# Reading a Binder Against a Heptose Bisphosphate Phosphatase

Tyr57 is the landmark of this site: a large aromatic side chain on a loop of the target, with room for a binder to pack against its ring and to hydrogen-bond with it. Around it lie Leu55, a run of loop residues from Lys90 to Gly94, and several arginines, including Arg92, Arg98 and Arg125. The target is D,D-heptose 1,7-bisphosphate phosphatase from Bacillales, a bacterial enzyme that removes a phosphate from a seven-carbon sugar. The structures here are predicted, and the binding outcomes are computed from those predictions rather than measured.

Target sequence: MKAFFLDRDGVINESHHVNRAKDLVLLPGVPEAIRMLGELGYETFVVTNQGGVGLGYMTKRDLERIHRYMKQLIEEGGGKLREIRACIHKPRHGCGCRKPKPGMLLDLIMRYDIDRTQSFMVGDRDVDIEAGQAASVRAVFIGEKAPAGIEPDFVYPSLYEAVKELHNQGILQA

Starting binder sequence: MLEELIALYRGLRPRSQRRLLRVVENYLEYAESIIPDPDEDFEDDEDFENFHLAQMIDAAEHMNADDDEDDQ

Predicted complex (target, then binder):
């Protein structure tokens, strides 16, 4: 199995605090990008830090509603998510799952027998790049320029542009 | 923003008041740590404090409604 691991905030939805489903706004081209990945034989996962649950700013039920709505919007555009993994521990809880730790990626890789060499981690923050590379997965940074001190394998302005250009360059294998 | 949070607290049901106090306690424990969280990189302490205070205010505004749902 080959996979794309996507951060949620800043990759799938607009980078603002989403505590209710009504606050979720998809970034342009996200369902289309995920559909393209599915057509190329990639399974798509979400790997997200949601420490607001552990701090009590929203409930687990709130997060479930957000993710149900997100899946619905993506499916309406022909995309499909295999699984959404969220670390709900408050920051500095000391868990193994909160990025930049690779624990969520390593769990998915183990459970789905994912080929790391054919797989990608996509994120808009340095912790995403670090988590992906700690899991030996190539890392795609979403933004205008890579952060100082972090060396992503690729940089693109959006998920849609990343998928389109990686495909055009023959990096994504059907 | 603190004055707004205090006003919201006073208007909550007792169960929601206890819930909000636990939220504030969690924040204080986190904010008093000397080790920064890599996924929360604010430029200064004021931005950090304002972000978290806004989150607590948002949570408080919805706590009575959340409690009604949980009773179903």
């Amino acid at each position: 199995m080959k996979a794309f691991f996507l951060d949620r905030d800043g990759v799938i939805n607009e980078s603002h605090h989403v505590n209710r489903a009504k606050d979720l706004v998809l970034l342009p081209g996200v369902p289309e990008a995920i559909r393209m990945l599915g057509e190329l034989g990639y399974e798509t996962f979400v790997v997200t830090n949601q420490g607001g649950v552990g701090l009590g700013y929203m409930t687990k039920r709130d997060l479930e509603r957000i993710h149900r709505y997100m899946k619905q919007l993506i499916e309406e555009g022909g995309g499909k998510l295999r699984e959404i993994r969220a670390c709900i521990h408050k920051p500095r809880h000391g868990c193994g799952c909160r990025k930049p730790k690779p624990g969520m990626l390593l769990d998915l890789i183990m459970r789905y027998d994912i080929d790391r060499t054919q797989s990608f981690m996509v994120g808009d923050r340095d912790v995403d790049i670090e988590a992906g590379q700690a899991a030996s997965v190539r890392a795609v940074f979403i933004g205008e320029k890579a952060p100082a001190g972090i060396e992503p394998d690729f940089v693109y302005p959006s998920l849609y542009e990343a998928v389109k250009e990686l495909h055009n360059q023959g990096i994504l294998q059907a | 923003m603190l004055e707004e949070l205090i006003a919201l607290y006073r208007g909550l049901r007792p169960r929601s008041q206890r819930r909000l106090l636990r939220v504030v306690e969690n924040y204080l424990e986190y904010a008093e740590s000397i080790i920064p969280d890599p996924d929360e990189d604010f430029e200064d302490d004021e931005d950090f404090e304002n972000f978290h205070l806004a989150q607590m205010i948002d949570a408080a505004e919805h706590m009575n409604a959340d409690d009604d749902e949980d009773d179903q």

The starting binder is a small helical protein. Its helix 2 places Val23 on the target's Gly56 and Tyr57, and Tyr30 on Leu55, Pro91 and Arg92. An acidic loop follows, where Asp37 and Asp39 meet target arginines. Helix 3 then brings Phe51 to the target's His17 and a group of residues, His52 among them, to Tyr57. Each candidate below changes one binder residue in the current lead, which at first is this starting design.

## 1. Arginine 19 to aspartate

The complex formed by the target and the binder bearing arginine 19 to aspartate is predicted to be no different in strength from the current lead, which stays as it is. Residue 19 lies on helix 2, where arginine only grazes the target's Thr59. Aspartate makes no steady contact. On helix 3, binder Glu69 also loses its salt bridge with the target's Arg65, while Asp66 is no longer close to the like-charged Asp62. Reversing the charge probably matters little because the original contact is so light.

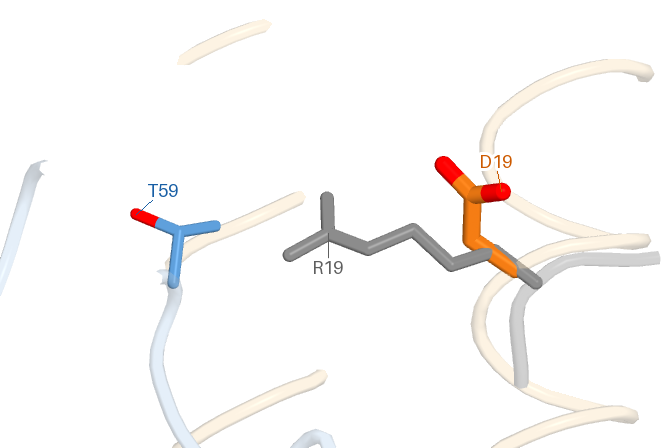
Arginine 19 to aspartate, shown with the target's Thr59; the old side chain is gray, the new one orange and the target blue. Throughout, dashed lines are the polar contacts of just the one model drawn; the text follows the consensus of the predictions, so the two can differ.

## 2. Glutamate 69 to aspartate

When glutamate 69 to aspartate is introduced into the current lead, predicted binding to the target holds steady, so the lead is unchanged. Glutamate 69 sits near the end of helix 3 and forms a salt bridge with the target's Arg65. Aspartate has the same charge on a shorter side chain, and it makes no steady contact. Asp66 also moves out of range of the target's Asp62. The inference is that the salt bridge at this outer position adds little to the modelled binding.

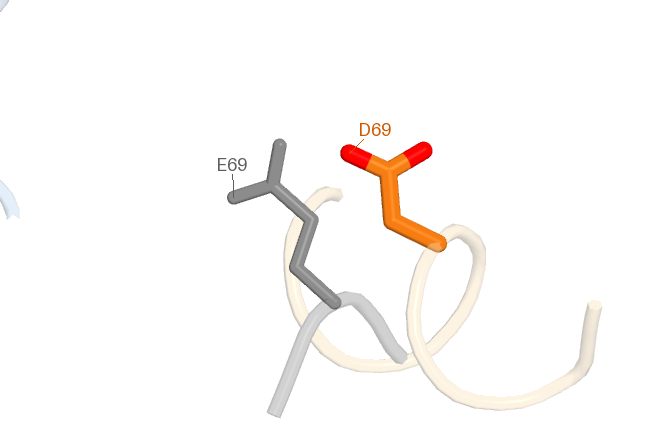
Glutamate 69 to aspartate, with the old binder laid onto the new pose and no target residue close enough to be drawn.

## 3. Tyrosine 30 to histidine

Compare the tyrosine 30 to histidine candidate with the current lead: the two are predicted to bind the same, and the lead stays in place. On helix 2, tyrosine packs against the target's Leu55, Pro91 and Arg92. Histidine keeps the packing on Pro91 and hydrogen-bonds to Arg92 through both its side chain and its backbone, but gives up Leu55. Nearby, the side chain of Asn26 gains a hydrogen bond to the backbone of Leu55. Histidine is smaller yet still aromatic and polar, so its new hydrogen bonds may offset the lost packing.

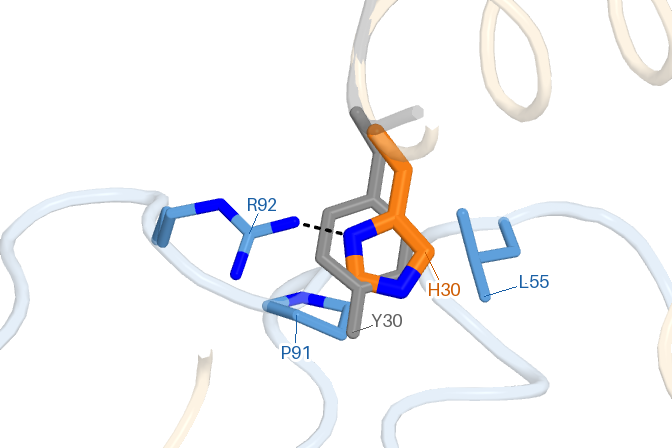
Tyrosine 30 to histidine, shown with the target's Leu55, Pro91 and Arg92.

## 4. Aspartate 66 to glutamate

With aspartate 66 to glutamate in place, predicted binding stays level, and the current lead is still the starting design. This helix 3 residue lies close to the target's Asp62, an unfavorable pairing of like charges. Glutamate is longer but equally negative, and it remains close to Asp62. The salt bridge between Glu69 and the target's Arg65 disappears as well. Since the replacement leaves the charge clash as it was, a flat result is plausible.

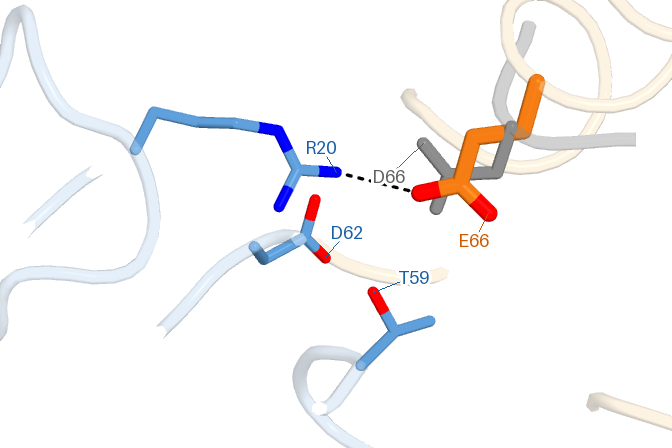
Aspartate 66 to glutamate, shown with the target's Arg20, Thr59 and Asp62.

## 5. Aspartate 41 to proline

The complex formed by the target and the binder bearing aspartate 41 to proline is predicted to be tighter than with the current lead, by a plain margin. This candidate becomes the new lead. In the loop before helix 3, aspartate 41 pairs with the target's Arg125 but also lies close to the negative Asp126. Proline only brushes Arg125. Elsewhere, Asn26 gains a side-chain hydrogen bond to the backbone of Leu55, whereas Ser33 loses one to Arg92 and Asp37 no longer packs on Pro91. Relief from the repulsion by Asp126 may outweigh the lost salt bridge, particularly as binder Asp39 still pairs with Arg125.

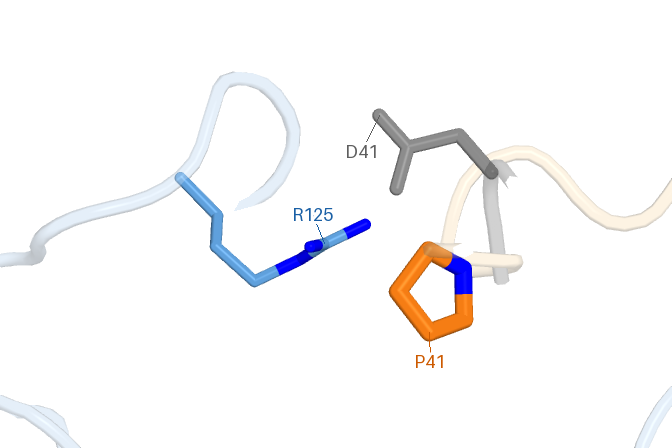
Aspartate 41 to proline, shown with the target's Arg125.

## 6. Tyrosine 27 to histidine

When tyrosine 27 to histidine is introduced into the current lead, predicted binding to the target declines sharply. The lead, with proline 41, is kept. Tyrosine 27 is on helix 2 and lightly touches the target's Leu55 and Tyr57; histidine keeps only the light touch on Tyr57. Asn26 loses a hydrogen bond to Lys90, but Ser33 gains one to Arg92 and Asp37 packs on Pro91. These mixed, modest changes don't account for so large a drop.

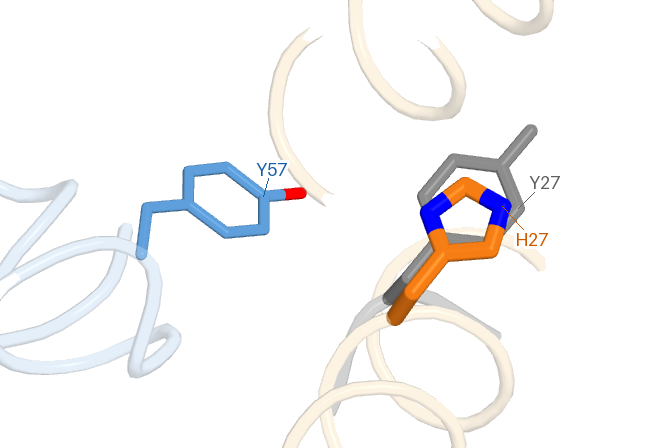
Tyrosine 27 to histidine, shown with the target's Tyr57.

## 7. Aspartate 39 to phenylalanine

Set the aspartate 39 to phenylalanine candidate beside the current lead, and the prediction is that they bind the same. The lead doesn't change. In the loop, aspartate 39 forms salt bridges with the target's Arg98 and Arg125, hydrogen-bonds to Asn49 and packs on Val127. Phenylalanine cannot form the salt bridges, but it packs on all four of those residues, and the backbone hydrogen bond to Arg125 survives. Broad packing by the ring may compensate for the lost charge.

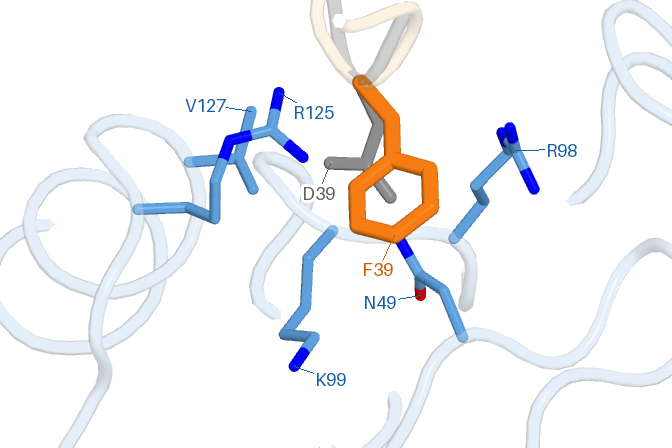
Aspartate 39 to phenylalanine, shown with the target's Asn49, Arg98, Lys99, Arg125 and Val127.

## 8. Phenylalanine 48 to methionine

With phenylalanine 48 to methionine in place, predicted binding rises plainly, and the candidate becomes the new lead, carrying both proline 41 and methionine 48. Phenylalanine 48, on helix 3, has no steady contact with the target, while methionine lightly touches Arg92. Around it, Tyr30 now packs on Leu55, Ile35 packs on Gly94, and the side chain of Ser33 hydrogen-bonds to the backbone of Arg92. In exchange, Asn26 loses its hydrogen bonds to Leu55 and Lys90, and Ile35 loses its backbone hydrogen bond to Arg92. Methionine's slimmer, unbranched side chain may let the neighboring residues settle better against the target.

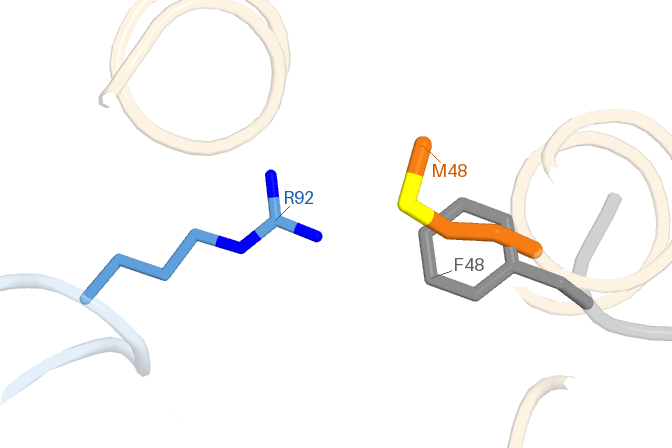
Phenylalanine 48 to methionine, shown with the target's Arg92.

## 9. Methionine 48 to lysine

The complex formed by the target and the binder bearing methionine 48 to lysine is predicted to be looser than with the current lead, so methionine stays. Lysine loses the light touch on the target's Arg92. The surrounding contacts shift too: Tyr30 leaves Leu55, Ile35 leaves Gly94, and Ser33 loses its hydrogen bond to the backbone of Arg92. Asn26 regains Lys90, and the backbone of Ile35 regains Arg92. A likely reason for the decline is that lysine puts a positive charge near the positive Arg92.

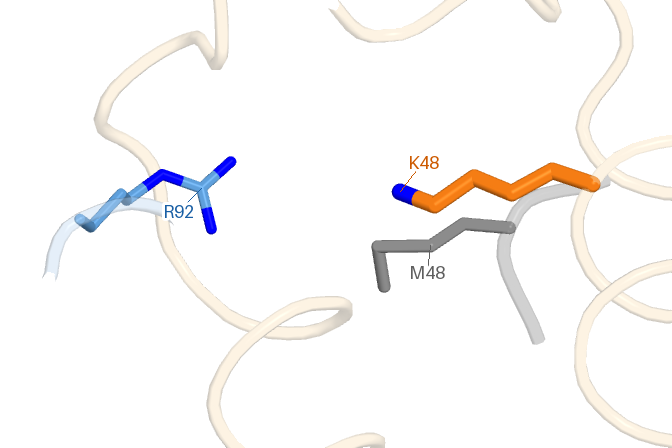
Methionine 48 to lysine, shown with the target's Arg92.

## 10. Histidine 52 to leucine

When histidine 52 to leucine is introduced into the current lead, predicted binding to the target declines by a large margin, and the lead is retained. On helix 3, histidine 52 both packs on the target's Tyr57 and hydrogen-bonds to it. With leucine, the model no longer places the binder reliably, so no new contacts can be read. Leucine could still offer a greasy surface, but its side chain cannot hydrogen-bond, which may be what this position misses.

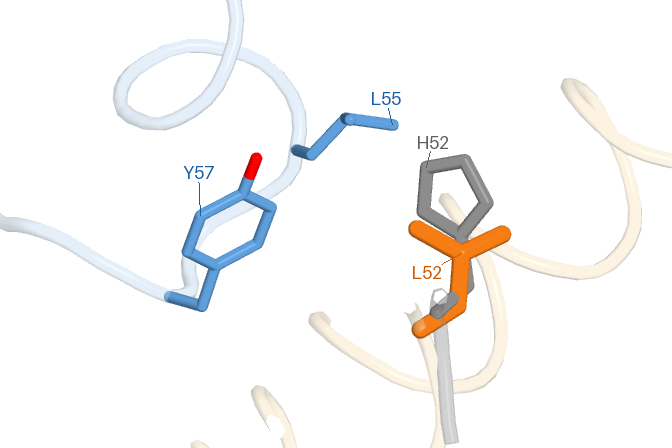
Histidine 52 to leucine, shown with the target's Leu55 and Tyr57.

## 11. Aspartate 58 to histidine

Measured against the current lead, the aspartate 58 to histidine candidate is predicted to bind more weakly, and aspartate is kept. In the lead, this helix 3 residue only skims the target's Asn19, and histidine does the same. Asp37 even gains packing on Pro91. The contacts therefore explain little. One possibility is the loss of a negative charge in the neighborhood of the target's Arg20, with which aspartate 58 pairs in the starting design.

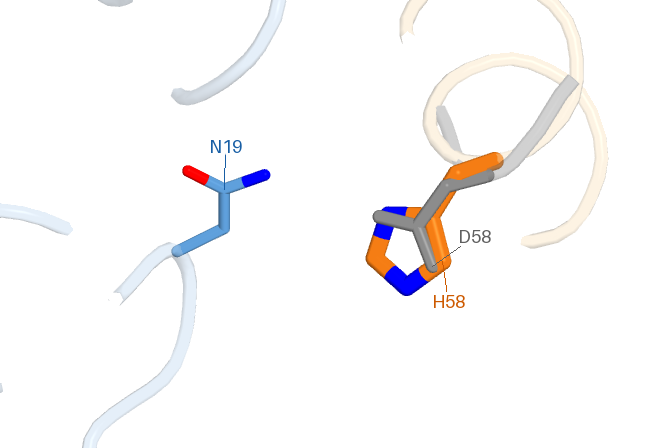
Aspartate 58 to histidine, shown with the target's Asn19.

## 12. Phenylalanine 51 to leucine

With phenylalanine 51 to leucine in place, predicted binding falls plainly, and the lead stands. Phenylalanine 51 packs on the target's His17 from helix 3, and leucine packs there too. Farther away, Tyr30 loses Leu55, Ile35 loses Gly94, and Ser33 loses its hydrogen bond to the backbone of Arg92, while Asn26 and Ile35 gain hydrogen bonds to Leu55 and Arg92. Leucine is greasy but not aromatic, so the missing ring against His17 is a reasonable suspect.

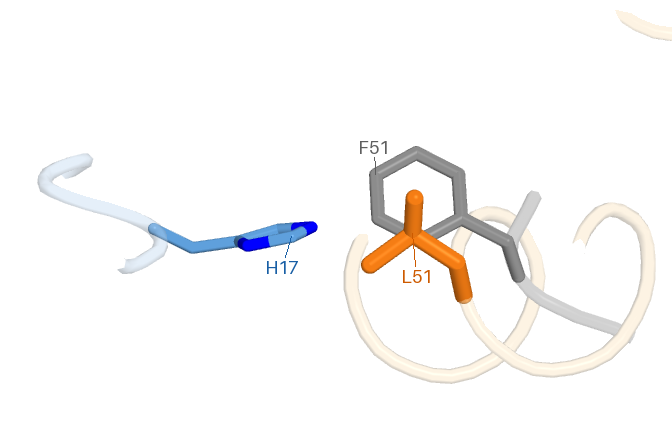
Phenylalanine 51 to leucine, shown with the target's His17.

## 13. Aspartate 37 to glutamate

The complex formed by the target and the binder bearing aspartate 37 to glutamate is predicted to be looser than with the current lead, which is unchanged. Aspartate 37, in the loop, forms a salt bridge with the target's Arg98. Glutamate keeps it and adds packing on Pro91 and Arg92, plus a hydrogen bond to the backbone of Arg92. Yet Ile35 leaves Gly94, Asp39 loses its backbone hydrogen bond to Arg125, and Ser33 contacts Arg92 through its backbone instead of its side chain. The longer side chain may gain its own contacts at its neighbors' expense.

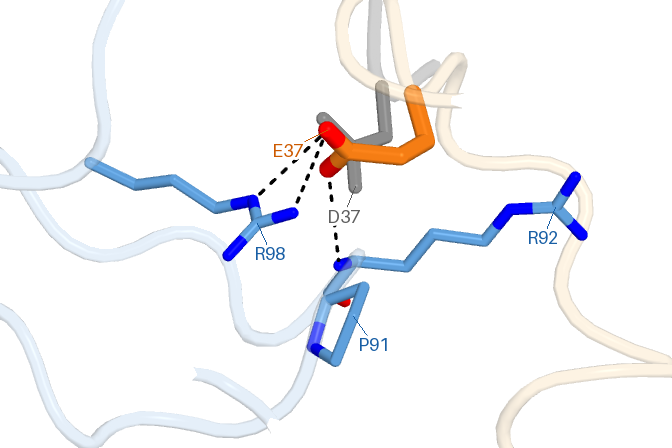
Aspartate 37 to glutamate, shown with the target's Pro91, Arg92 and Arg98.

## 14. Phenylalanine 42 to tyrosine

When phenylalanine 42 to tyrosine is introduced into the current lead, predicted binding to the target declines plainly, and phenylalanine stays. Neither side chain at this loop position has a steady contact with the target. The visible changes are indirect: Ile35 no longer packs on Gly94, and Ser33 swaps a side-chain hydrogen bond to the backbone of Arg92 for one from its own backbone. Why one added hydroxyl group should have this effect is not clear from the contacts.

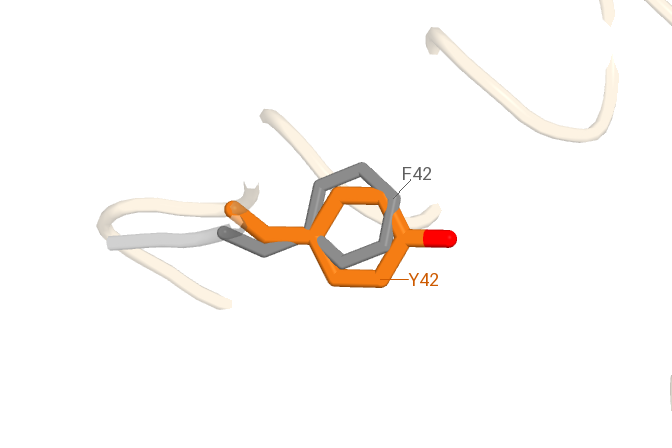
Phenylalanine 42 to tyrosine, with no target residue close enough to be drawn.

## 15. Phenylalanine 51 to tyrosine

As for the phenylalanine 51 to tyrosine candidate and the current lead, they are predicted to bind the same, and the lead is not replaced. Tyrosine packs on the target's His17 just as phenylalanine does. Asp37 gains packing on Pro91, while Asp39 loses its backbone hydrogen bond to Arg125. Both residues present an aromatic ring, which probably explains why the swap is tolerated where leucine is not.

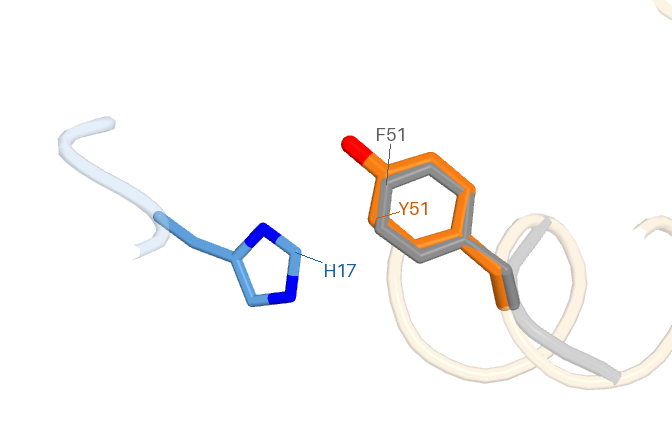
Phenylalanine 51 to tyrosine, shown with the target's His17.

## 16. Aspartate 58 to valine

With aspartate 58 to valine in place, predicted binding falls plainly, and the lead keeps its aspartate. Valine, like aspartate, only skims the target's Asn19. The backbone of Ser33 gains a hydrogen bond to Arg92, and Asp37 packs on Pro91, so the contacts again fail to show a cause. Valine and histidine both remove the negative charge of aspartate, which fits the earlier suggestion about Arg20 without proving it.

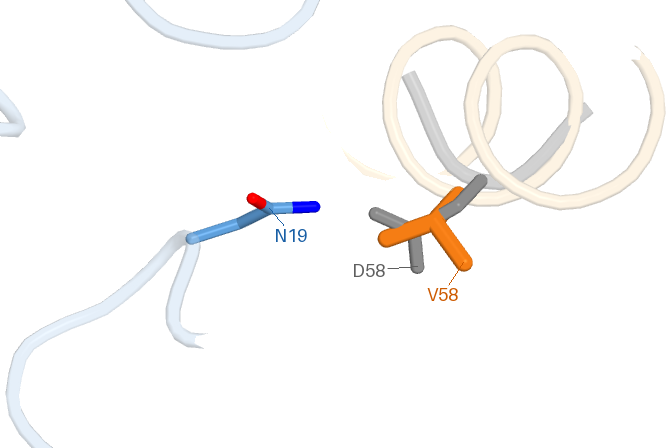
Aspartate 58 to valine, shown with the target's Asn19.

## 17. Glutamate 40 to isoleucine

The complex formed by the target and the binder bearing glutamate 40 to isoleucine is predicted to be much looser than with the current lead, so glutamate remains. In the loop, glutamate 40 forms a salt bridge with the target's Arg92; isoleucine makes no steady contact. Tyr30 also leaves Leu55, and Ile35 no longer packs on Arg92. Pro38 gains packing on Val127, and Asn26 gains a hydrogen bond to the backbone of Leu55. An uncharged side chain cannot answer the charge of Arg92, the likeliest reason for the loss.

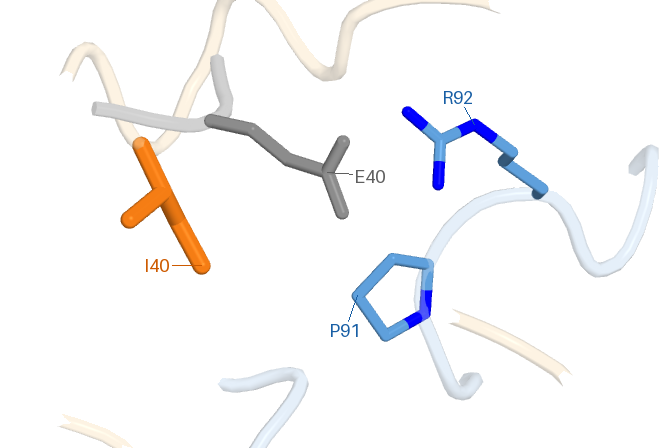
Glutamate 40 to isoleucine, shown with the target's Pro91 and Arg92.

## The best design and what the target wants

The best design overall is the starting binder with aspartate 41 to proline and phenylalanine 48 to methionine. It is predicted to bind far better than the start.

Final binder sequence: MLEELIALYRGLRPRSQRRLLRVVENYLEYAESIIPDPDEPFEDDEDMENFHLAQMIDAAEHMNADDDEDDQ

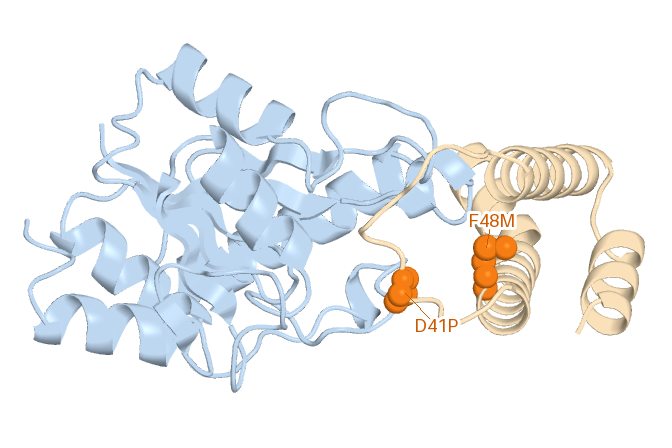
The whole final complex, with the target pale blue, the binder pale orange, and the side chains that differ from the start shown as orange spheres.

The predictions favor a binder that meets Tyr57 with a side chain able to both pack and hydrogen-bond. Histidine 52 does this, and leucine there is a costly choice. Val23, Gln55, Met56 and Ala59 also pack around Tyr57, though none of them is tested here.

The target's arginines favor acidic partners, but placement matters. Glutamate 40 suits Arg92, and an uncharged isoleucine does not. At position 37, facing Arg98, aspartate is favored over the longer glutamate. Position 39 is more forgiving, since phenylalanine is predicted to match aspartate there. At position 41, close to the target's Asp126, proline is favored over another acid.

Opposite His17, position 51 needs an aromatic ring, either phenylalanine or tyrosine. Position 30, against Pro91 and Arg92, accepts tyrosine or histidine. Near Arg92, position 48 favors methionine over both phenylalanine and lysine. Aspartate at 58, tyrosine at 27 and phenylalanine at 42 are also best kept, although their contacts don't make the reasons clear.

The outer positions 19, 66 and 69 tolerate the replacements tried, so they offer little to gain from similar changes. What to avoid, on these predictions, is positive charge beside Arg92, extra negative charge near Asp126, and the loss of the polar or charged groups that serve Tyr57 and Arg92.